A minibinder against a short-chain dehydrogenase

The surface this binder covers consists of a β-strand, the helices on either side of it and nearby loops, and it is largely hydrophobic with charged residues around the rim. It belongs to an NAD(P)-dependent dehydrogenase of the short-subunit alcohol dehydrogenase family, from Microbacteriaceae. The 66-residue binder starts with its first strand paired to the target's strand and its helix lying against a target helix.

Target sequence: MPAHLPLHGKTALVTGVSRRRGIGFAVATKLASLGANVVIHHHRPHDLDLPWGGDDLDAVRAGVREHLTEGARFADVAADLSIATAIPEVVQAATALTGRLDILVCNHAKSGDDGSILDMTPERLDAFWDVNTRATLLLTAEFARLRAPRTDEPRRPGDRVAGNGPYPERRGTCSG

Starting binder: RYYNLIVRLGNDEIFVLEFDDDNNTAKILDEDGNEVDPFDSDLSEEAQEFRKLLEALREAILEAFQ

Co-folded model of the target and the binder:
Amino acid sequence: MPAHLPLHGKTALVTGVSRRRGIGFAVATKLASLGANVVIHHHRPHDLDLPWGGDDLDAVRAGVREHLTEGARFADVAADLSIATAIPEVVQAATALTGRLDILVCNHAKSGDDGSILDMTPERLDAFWDVNTRATLLLTAEFARLRAPRTDEPRRPGDRVAGNGPYPERRGTCSG
Amino acid sequence: RYYNLIVRLGNDEIFVLEFDDDNNTAKILDEDGNEVDPFDSDLSEEAQEFRKLLEALREAILEAFQ
């Protein structure tokens, strides 16, 4: 039964999961239904500034748990990803659930950009990039450190410029 | 409006799930921005399984917002 599922025994971290109507929730519940152990990250104070005041976190947790398959585990982690030292702690907490972390989904975003250039300041721009871009890069780096062998593999580890392309920098209006 | 989810898999591959809220469409992009064919049979079996996972996530996003 569960051993046949594609993600059986795998552990996934999905960031920015605070609403049942969010993209992160759809991804987290799908991963759970495929057999994964799932860790979700959220930052409640940011979420409460959204137009609808966020969602009921207990309902979010229960919703993900409902999709878990037999033997799969769940945890959630609250953290402010604009704080660089929180990033290793989130990855470590996610890893602690099962002792491994196999899939990282970065779905966090700072929203509130209405597109008015006249209201943009250097401080406001820095805040958007710190959360959307820097946190993604730091999460990616921490994930890579977990997977690096103690002896370097014969291949060139990190040959690809991980996450430093246009994709981590592409802006979106994520509701998480 | 675009929402981008960055997916990192255990083989050091990075993918972007791009959701276009205005058109209710979603794409799987590689780290260079090229659209990925999730059914490329020339890939290793492991790479094909990762693409199948990405396709399943893409479909889940679309279903959630229909």

All structures and binding outcomes here are computed predictions, and none comes from an experiment. Each design adds mutations to the reference, meaning the best binder so far, and is compared with it.

1. How does a design with L9F, A56D and A64Q compare with the starting binder? Prediction: It ranks higher and becomes the reference. Binder Ala64 only grazed target Ala26, whereas the longer Gln64 rests on it and hydrogen-bonds to the backbone of target Arg20. Binder Phe9 keeps leucine's contact with target Ile103, and Asp56 stays peripheral. The binder moves somewhat, and its Arg8 leaves target Leu104. The new hydrogen bond may help, but the three mutations share the credit.

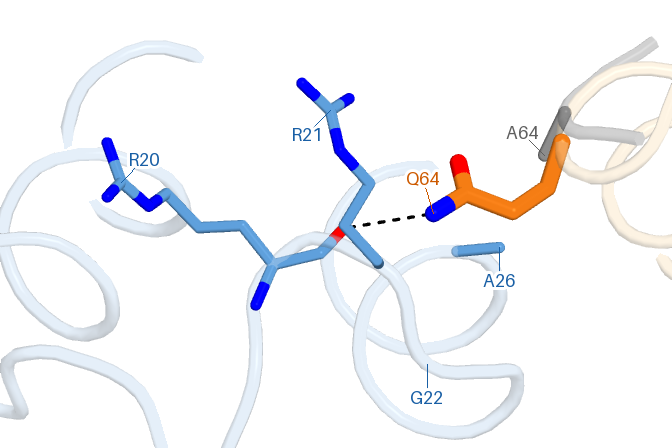
A64Q near target Arg20, Arg21, Gly22 and Ala26, with the old side chain gray, the new one orange and target residues blue. Dashes in these pictures mark polar contacts in a single prediction; the text follows the consensus of the predictions, so the two can differ.

2. What do Y2W, E46Y and L53A do together? Prediction: The design underperforms badly in silico. Binder positions 2 and 46 have no lasting hold on the target before or after. Binder Leu53 touched target Leu7 and Leu31, but alanine reaches only Leu7, and as the binder slides its Arg8 loses target Thr140. Less hydrophobic filling at position 53 is a plausible cause, though it is not isolated.

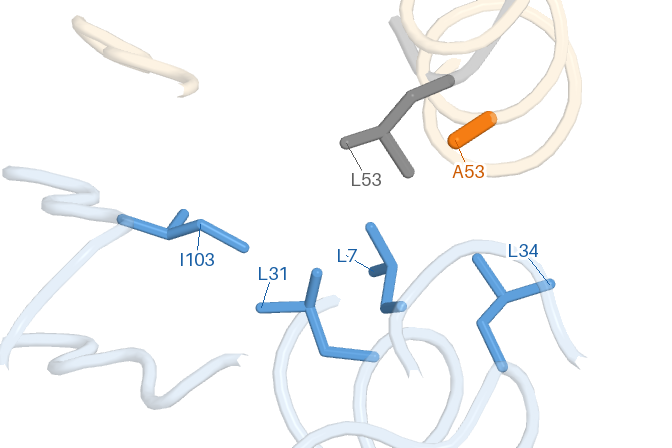
L53A beside target Leu7, Leu31, Leu34 and Ile103.

3. What follows from E46R alone? Prediction: The design is predicted to bind worse. Binder Glu46 made no regular contact with the target, and arginine only brushes target Glu153 as the binder repositions. The charge reversal yields no salt bridge, and the contacts do not explain the loss.

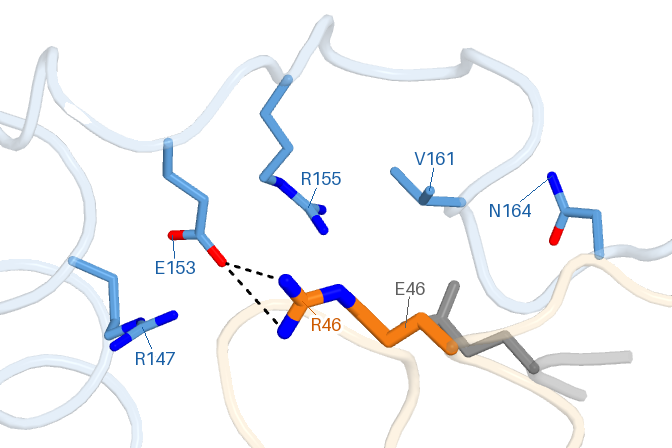
E46R with target Arg147, Glu153 and Arg155.

4. How does R8N fare? Prediction: It is favored by the calculation, and the design becomes the reference. Binder Asn8 keeps arginine's backbone pairing with target Leu104 and its contact with Phe143, but gives up Thr140. The binder resettles, bringing its Leu5 onto target Val27 while its Gly10 loses a backbone bond to target Asp102. A compact, neutral side chain may fit here more easily than a long cation near target Arg147.

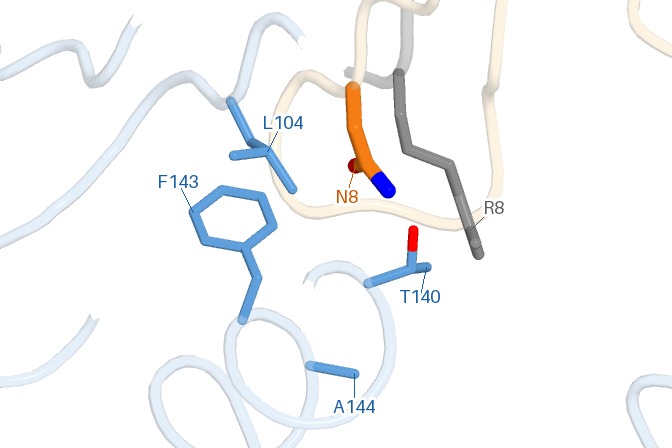
R8N among target Leu104, Thr140, Phe143 and Ala144.

5. What happens with I6K, V7W and N8H? Prediction: This design ranks far lower. Binder Trp7 extends valine's contact with target Val105 to Val27, Leu31 and Ile103, and binder His8 adds a hydrogen bond to target Thr140. Binder Lys6 keeps its backbone bond to target Cys106 but loses isoleucine's nonpolar contacts with Cys106 and Thr136. Meanwhile binder Leu5, Phe19 and Leu57 part from target Val27, Ile23 and Leu31, respectively. The added bulk may wedge the surfaces apart, so local gains can come at a cost elsewhere.

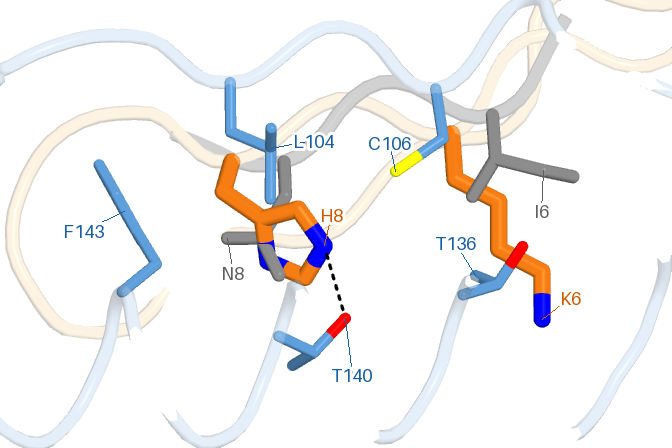
N8H and I6K with target Leu104, Cys106, Thr136, Thr140 and Phe143.

6. What is the effect of I6P? Prediction: The ranking is about level, so the reference stays. Binder Pro6 still touches target Cys106 and keeps the backbone bond, presumably through its carbonyl, since proline has no amide hydrogen. Its contact with target Thr136 goes, as does that of binder Leu5 with target Val27, suggesting that neither is essential.

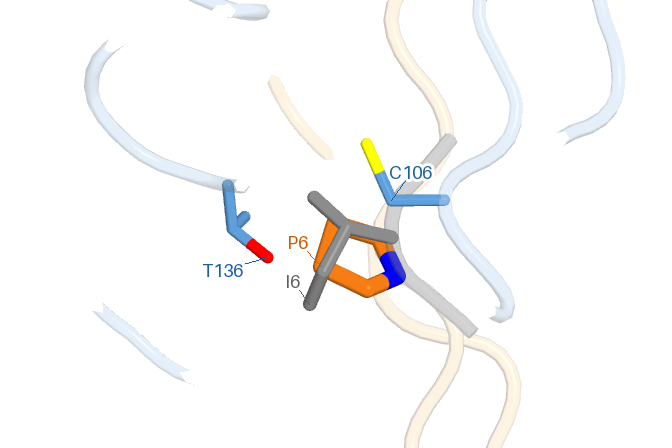
I6P next to target Cys106 and Thr136.

7. Where do L5I, G10A and F50E place the design? Prediction: It outperforms the reference in silico and replaces it. Binder Gly10 was only loosely engaged, but Ala10 pairs its backbone with target Asp102, hydrogen-bonds through its backbone to Arg147 and nestles against both. Binder Asp12 gains a salt bridge to target Arg147, and binder Asn8 gains contact with target Leu104 and another hydrogen bond to its backbone. Binder Ile5 keeps target Ile23 but drops Val27, Val105 and Asn107, while position 50 remains off the interface. Alanine, being less flexible than glycine, may steady the end of the strand, though it is not tested alone.

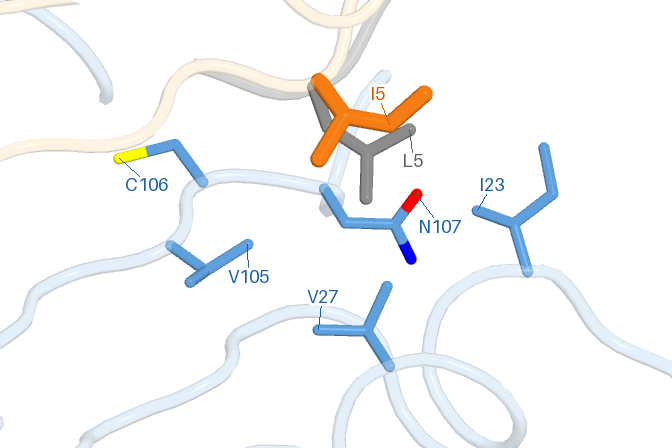
L5I with target Ile23, Val27, Val105 and Asn107.

8. How do R1F, F9Y and I61Y change things? Prediction: The calculation strongly disfavors them as a set. Binder Phe1 lies against target Lys110, Gly112 and Asp113, where arginine merely skimmed Asp114, and binder Tyr9 retains target Ile103. Binder Tyr61 keeps target Ile23 but loses isoleucine's contact with Val27. With the binder displaced, its Gln64 also loses target Arg20 and Arg21, and its Ile6 no longer rests on target Cys106. A ring at position 61 may be too large for the two helices to sit snugly.

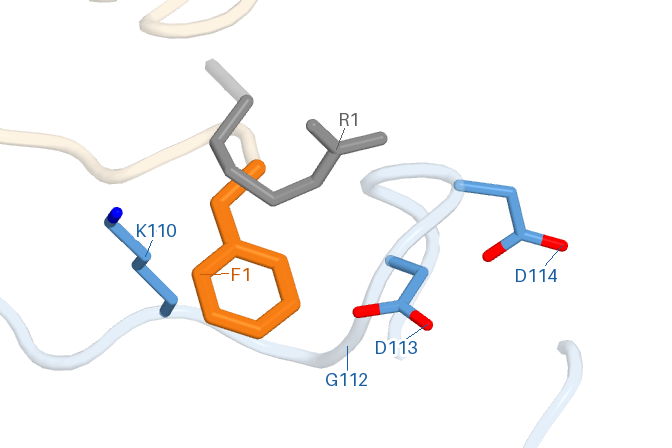
R1F near target Lys110, Gly112, Asp113 and Asp114.

9. What comes of I14N, L53E and I61W? Prediction: The design is predicted to bind far worse, and it cannot be placed reliably on the target, so its contacts are unknown. In the reference, binder Ile14 only grazes target Thr140, while binder Leu53 covers target Leu7 and Leu31 and binder Ile61 covers target Ile23 and Val27. A charge on the first patch and a large ring on the second could each disrupt the fit.

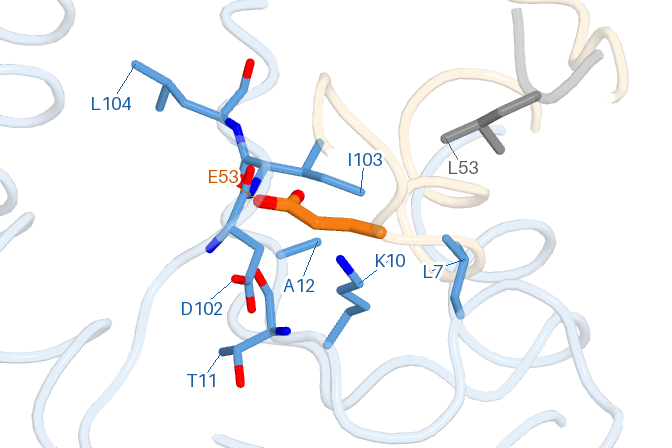
L53E with target Leu7 and Ile103, the variant overlaid on the reference's pose.

10. How does the combination of V7E, N8R and L53P rank? Prediction: It falls far below the reference. The binder adopts another orientation, its Glu7 meeting target Ile103 where valine met Val105. Binder Arg8 lacks asparagine's bonds to target Leu104 and sits close to the like charge of Arg147. Binder Pro53 trades target Leu31 for Pro6 and may distort its own helix. Lost strand pairing and poorly placed charges are plausible contributors.

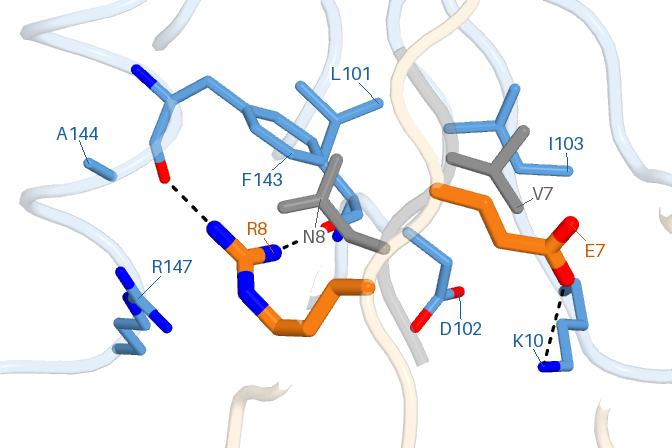
N8R and V7E near target Asp102, Ile103, Phe143 and Arg147, with the reference binder overlaid on the new pose.

11. What results from I6V, F9N and E13P? Prediction: The design underperforms by a wide margin in silico. Binder Val6 keeps the backbone bond to target Cys106, but its side chain meets Thr136 instead. Binder Asn9 gives up phenylalanine's contact with target Ile103, and position 13 stays clear of the target. Although binder Phe65 gains target Arg21, the Asp12 salt bridge and the extra Asn8 hydrogen bond disappear, and binder Leu53 leaves target Leu31. A polar residue at position 9 may be responsible, as may proline in the binder's second strand.

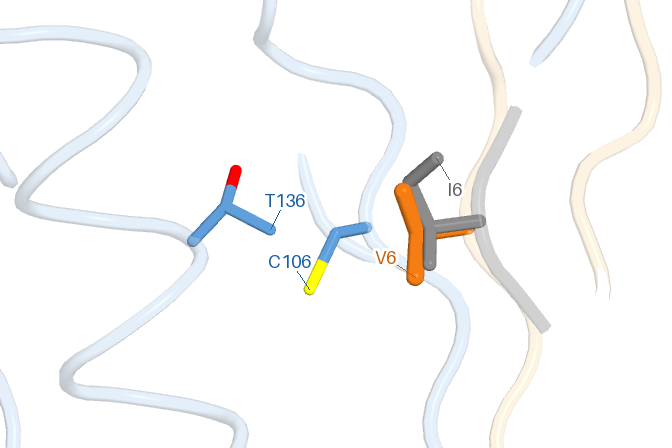
I6V beside target Cys106 and Thr136.

12. What does Q64L do? Prediction: The calculation finds little difference, and the reference is kept. Binder Gln64 hydrogen-bonded to the backbone of target Arg20 and Gly22 and touched Arg21 and Ala26. Leucine cannot make those bonds, but it lies against target Arg21, Gly22, Ile23 and Ala26. Wider nonpolar contact apparently makes up for them.

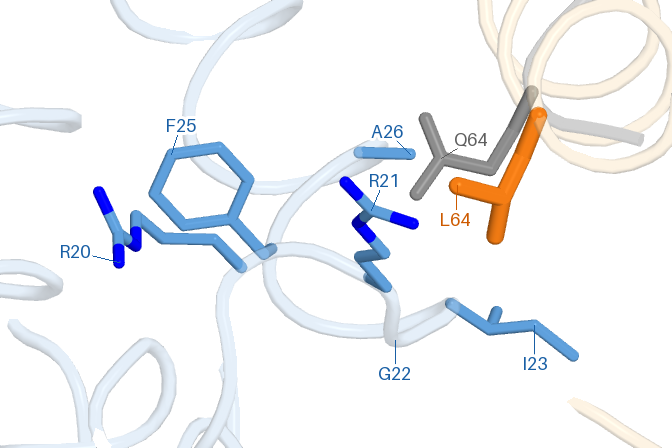
Q64L against target Arg20, Arg21, Gly22, Ile23 and Ala26.

13. How does D12A compare? Prediction: It is about even with the reference, which remains in place. Alanine removes the salt bridge between binder Asp12 and target Arg147, and the binder's position adjusts. Charge pairs at an interface's rim compete with water, which may be why this one seems to add little.

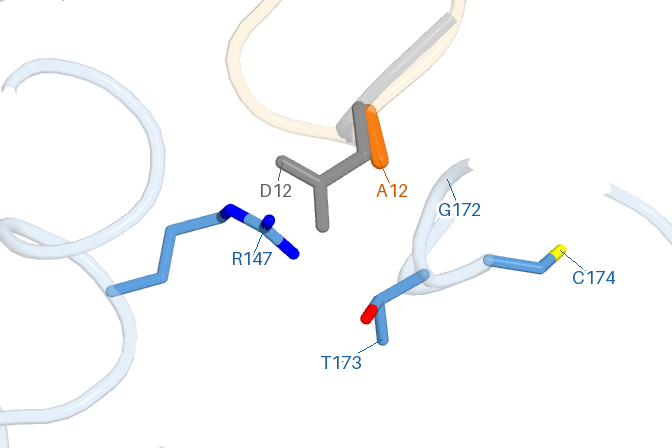
D12A and target Arg147, with the reference binder overlaid on the new pose.

14. What is the outcome of R1G, N11S and I14T? Prediction: Computed binding is essentially unchanged, as is the choice of reference. Binder positions 1 and 14 lose their faint contacts with target Asp114 and Thr140, and position 11 has none either way. Binder Asn8 also loses its extra hydrogen bond to target Leu104, so these interactions appear to carry little weight.

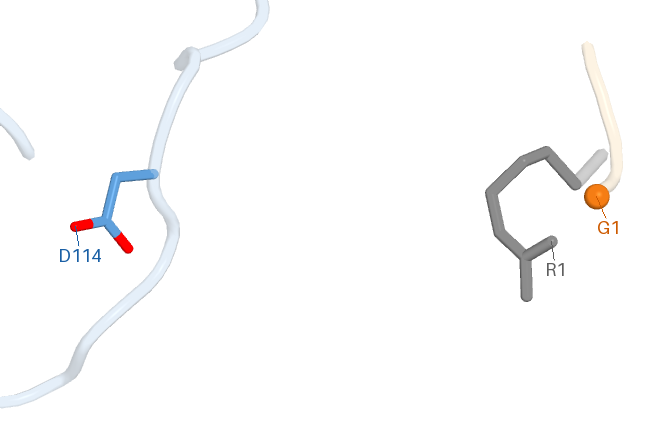
R1G near target Asp114.

15. How do Y3H, N8S and E13T perform? Prediction: The design ranks roughly alongside the reference and does not replace it. Binder His3 touches target Ile23 as tyrosine did, and position 13 stays out of contact. Binder Ser8 keeps the backbone pairing with target Leu104 and the contact with Phe143, without asparagine's further interactions with Leu104. This fits the idea that a small, neutral residue is enough here.

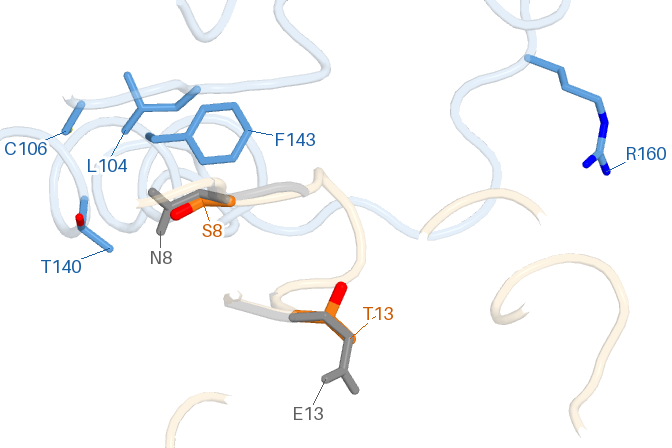
N8S and E13T with target Leu104, Thr140 and Phe143.

The best binder overall is design 7, which carries L5I, R8N, L9F, G10A, F50E, A56D and A64Q. It is predicted to bind far better than the starting binder, with a confidently modelled interface.

Final binder: RYYNIIVNFANDEIFVLEFDDDNNTAKILDEDGNEVDPFDSDLSEEAQEERKLLEDLREAILEQFQ

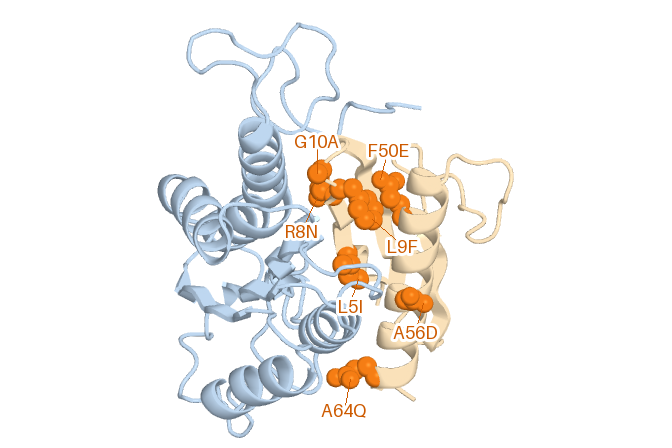
The whole final complex, with the target pale blue, the binder pale orange and the side chains that differ from the start as orange spheres.

The predictions favor a binder that pairs the backbone of its positions 6, 8 and 10 with target Cys106, Leu104 and Asp102. Along that strand they favor a modest hydrophobic residue at 7 for target Val105, a small neutral one at 8, and a hydrophobic one at 9 for target Ile103. The best design has alanine at 10, and position 6 accepts isoleucine or proline.

On the binder's helix, they favor aliphatic side chains at 53, 57 and 61 to cover target Leu7, Leu31, Val27 and Ile23, with binder positions 3, 5, 19 and 65 also gathering around target Ile23. Position 57 is never varied, so its role is inferred from contacts alone. Glutamine and leucine serve about equally at 64, and the salt bridge from position 12 appears optional.

The calculation disfavors arginine at binder positions 8 and 46. It also disfavors designs with tryptophan or glutamate at 7, tyrosine or asparagine at 9, alanine, glutamate or proline at 53, or a large aromatic ring at 61, although each of these is tested only alongside other mutations.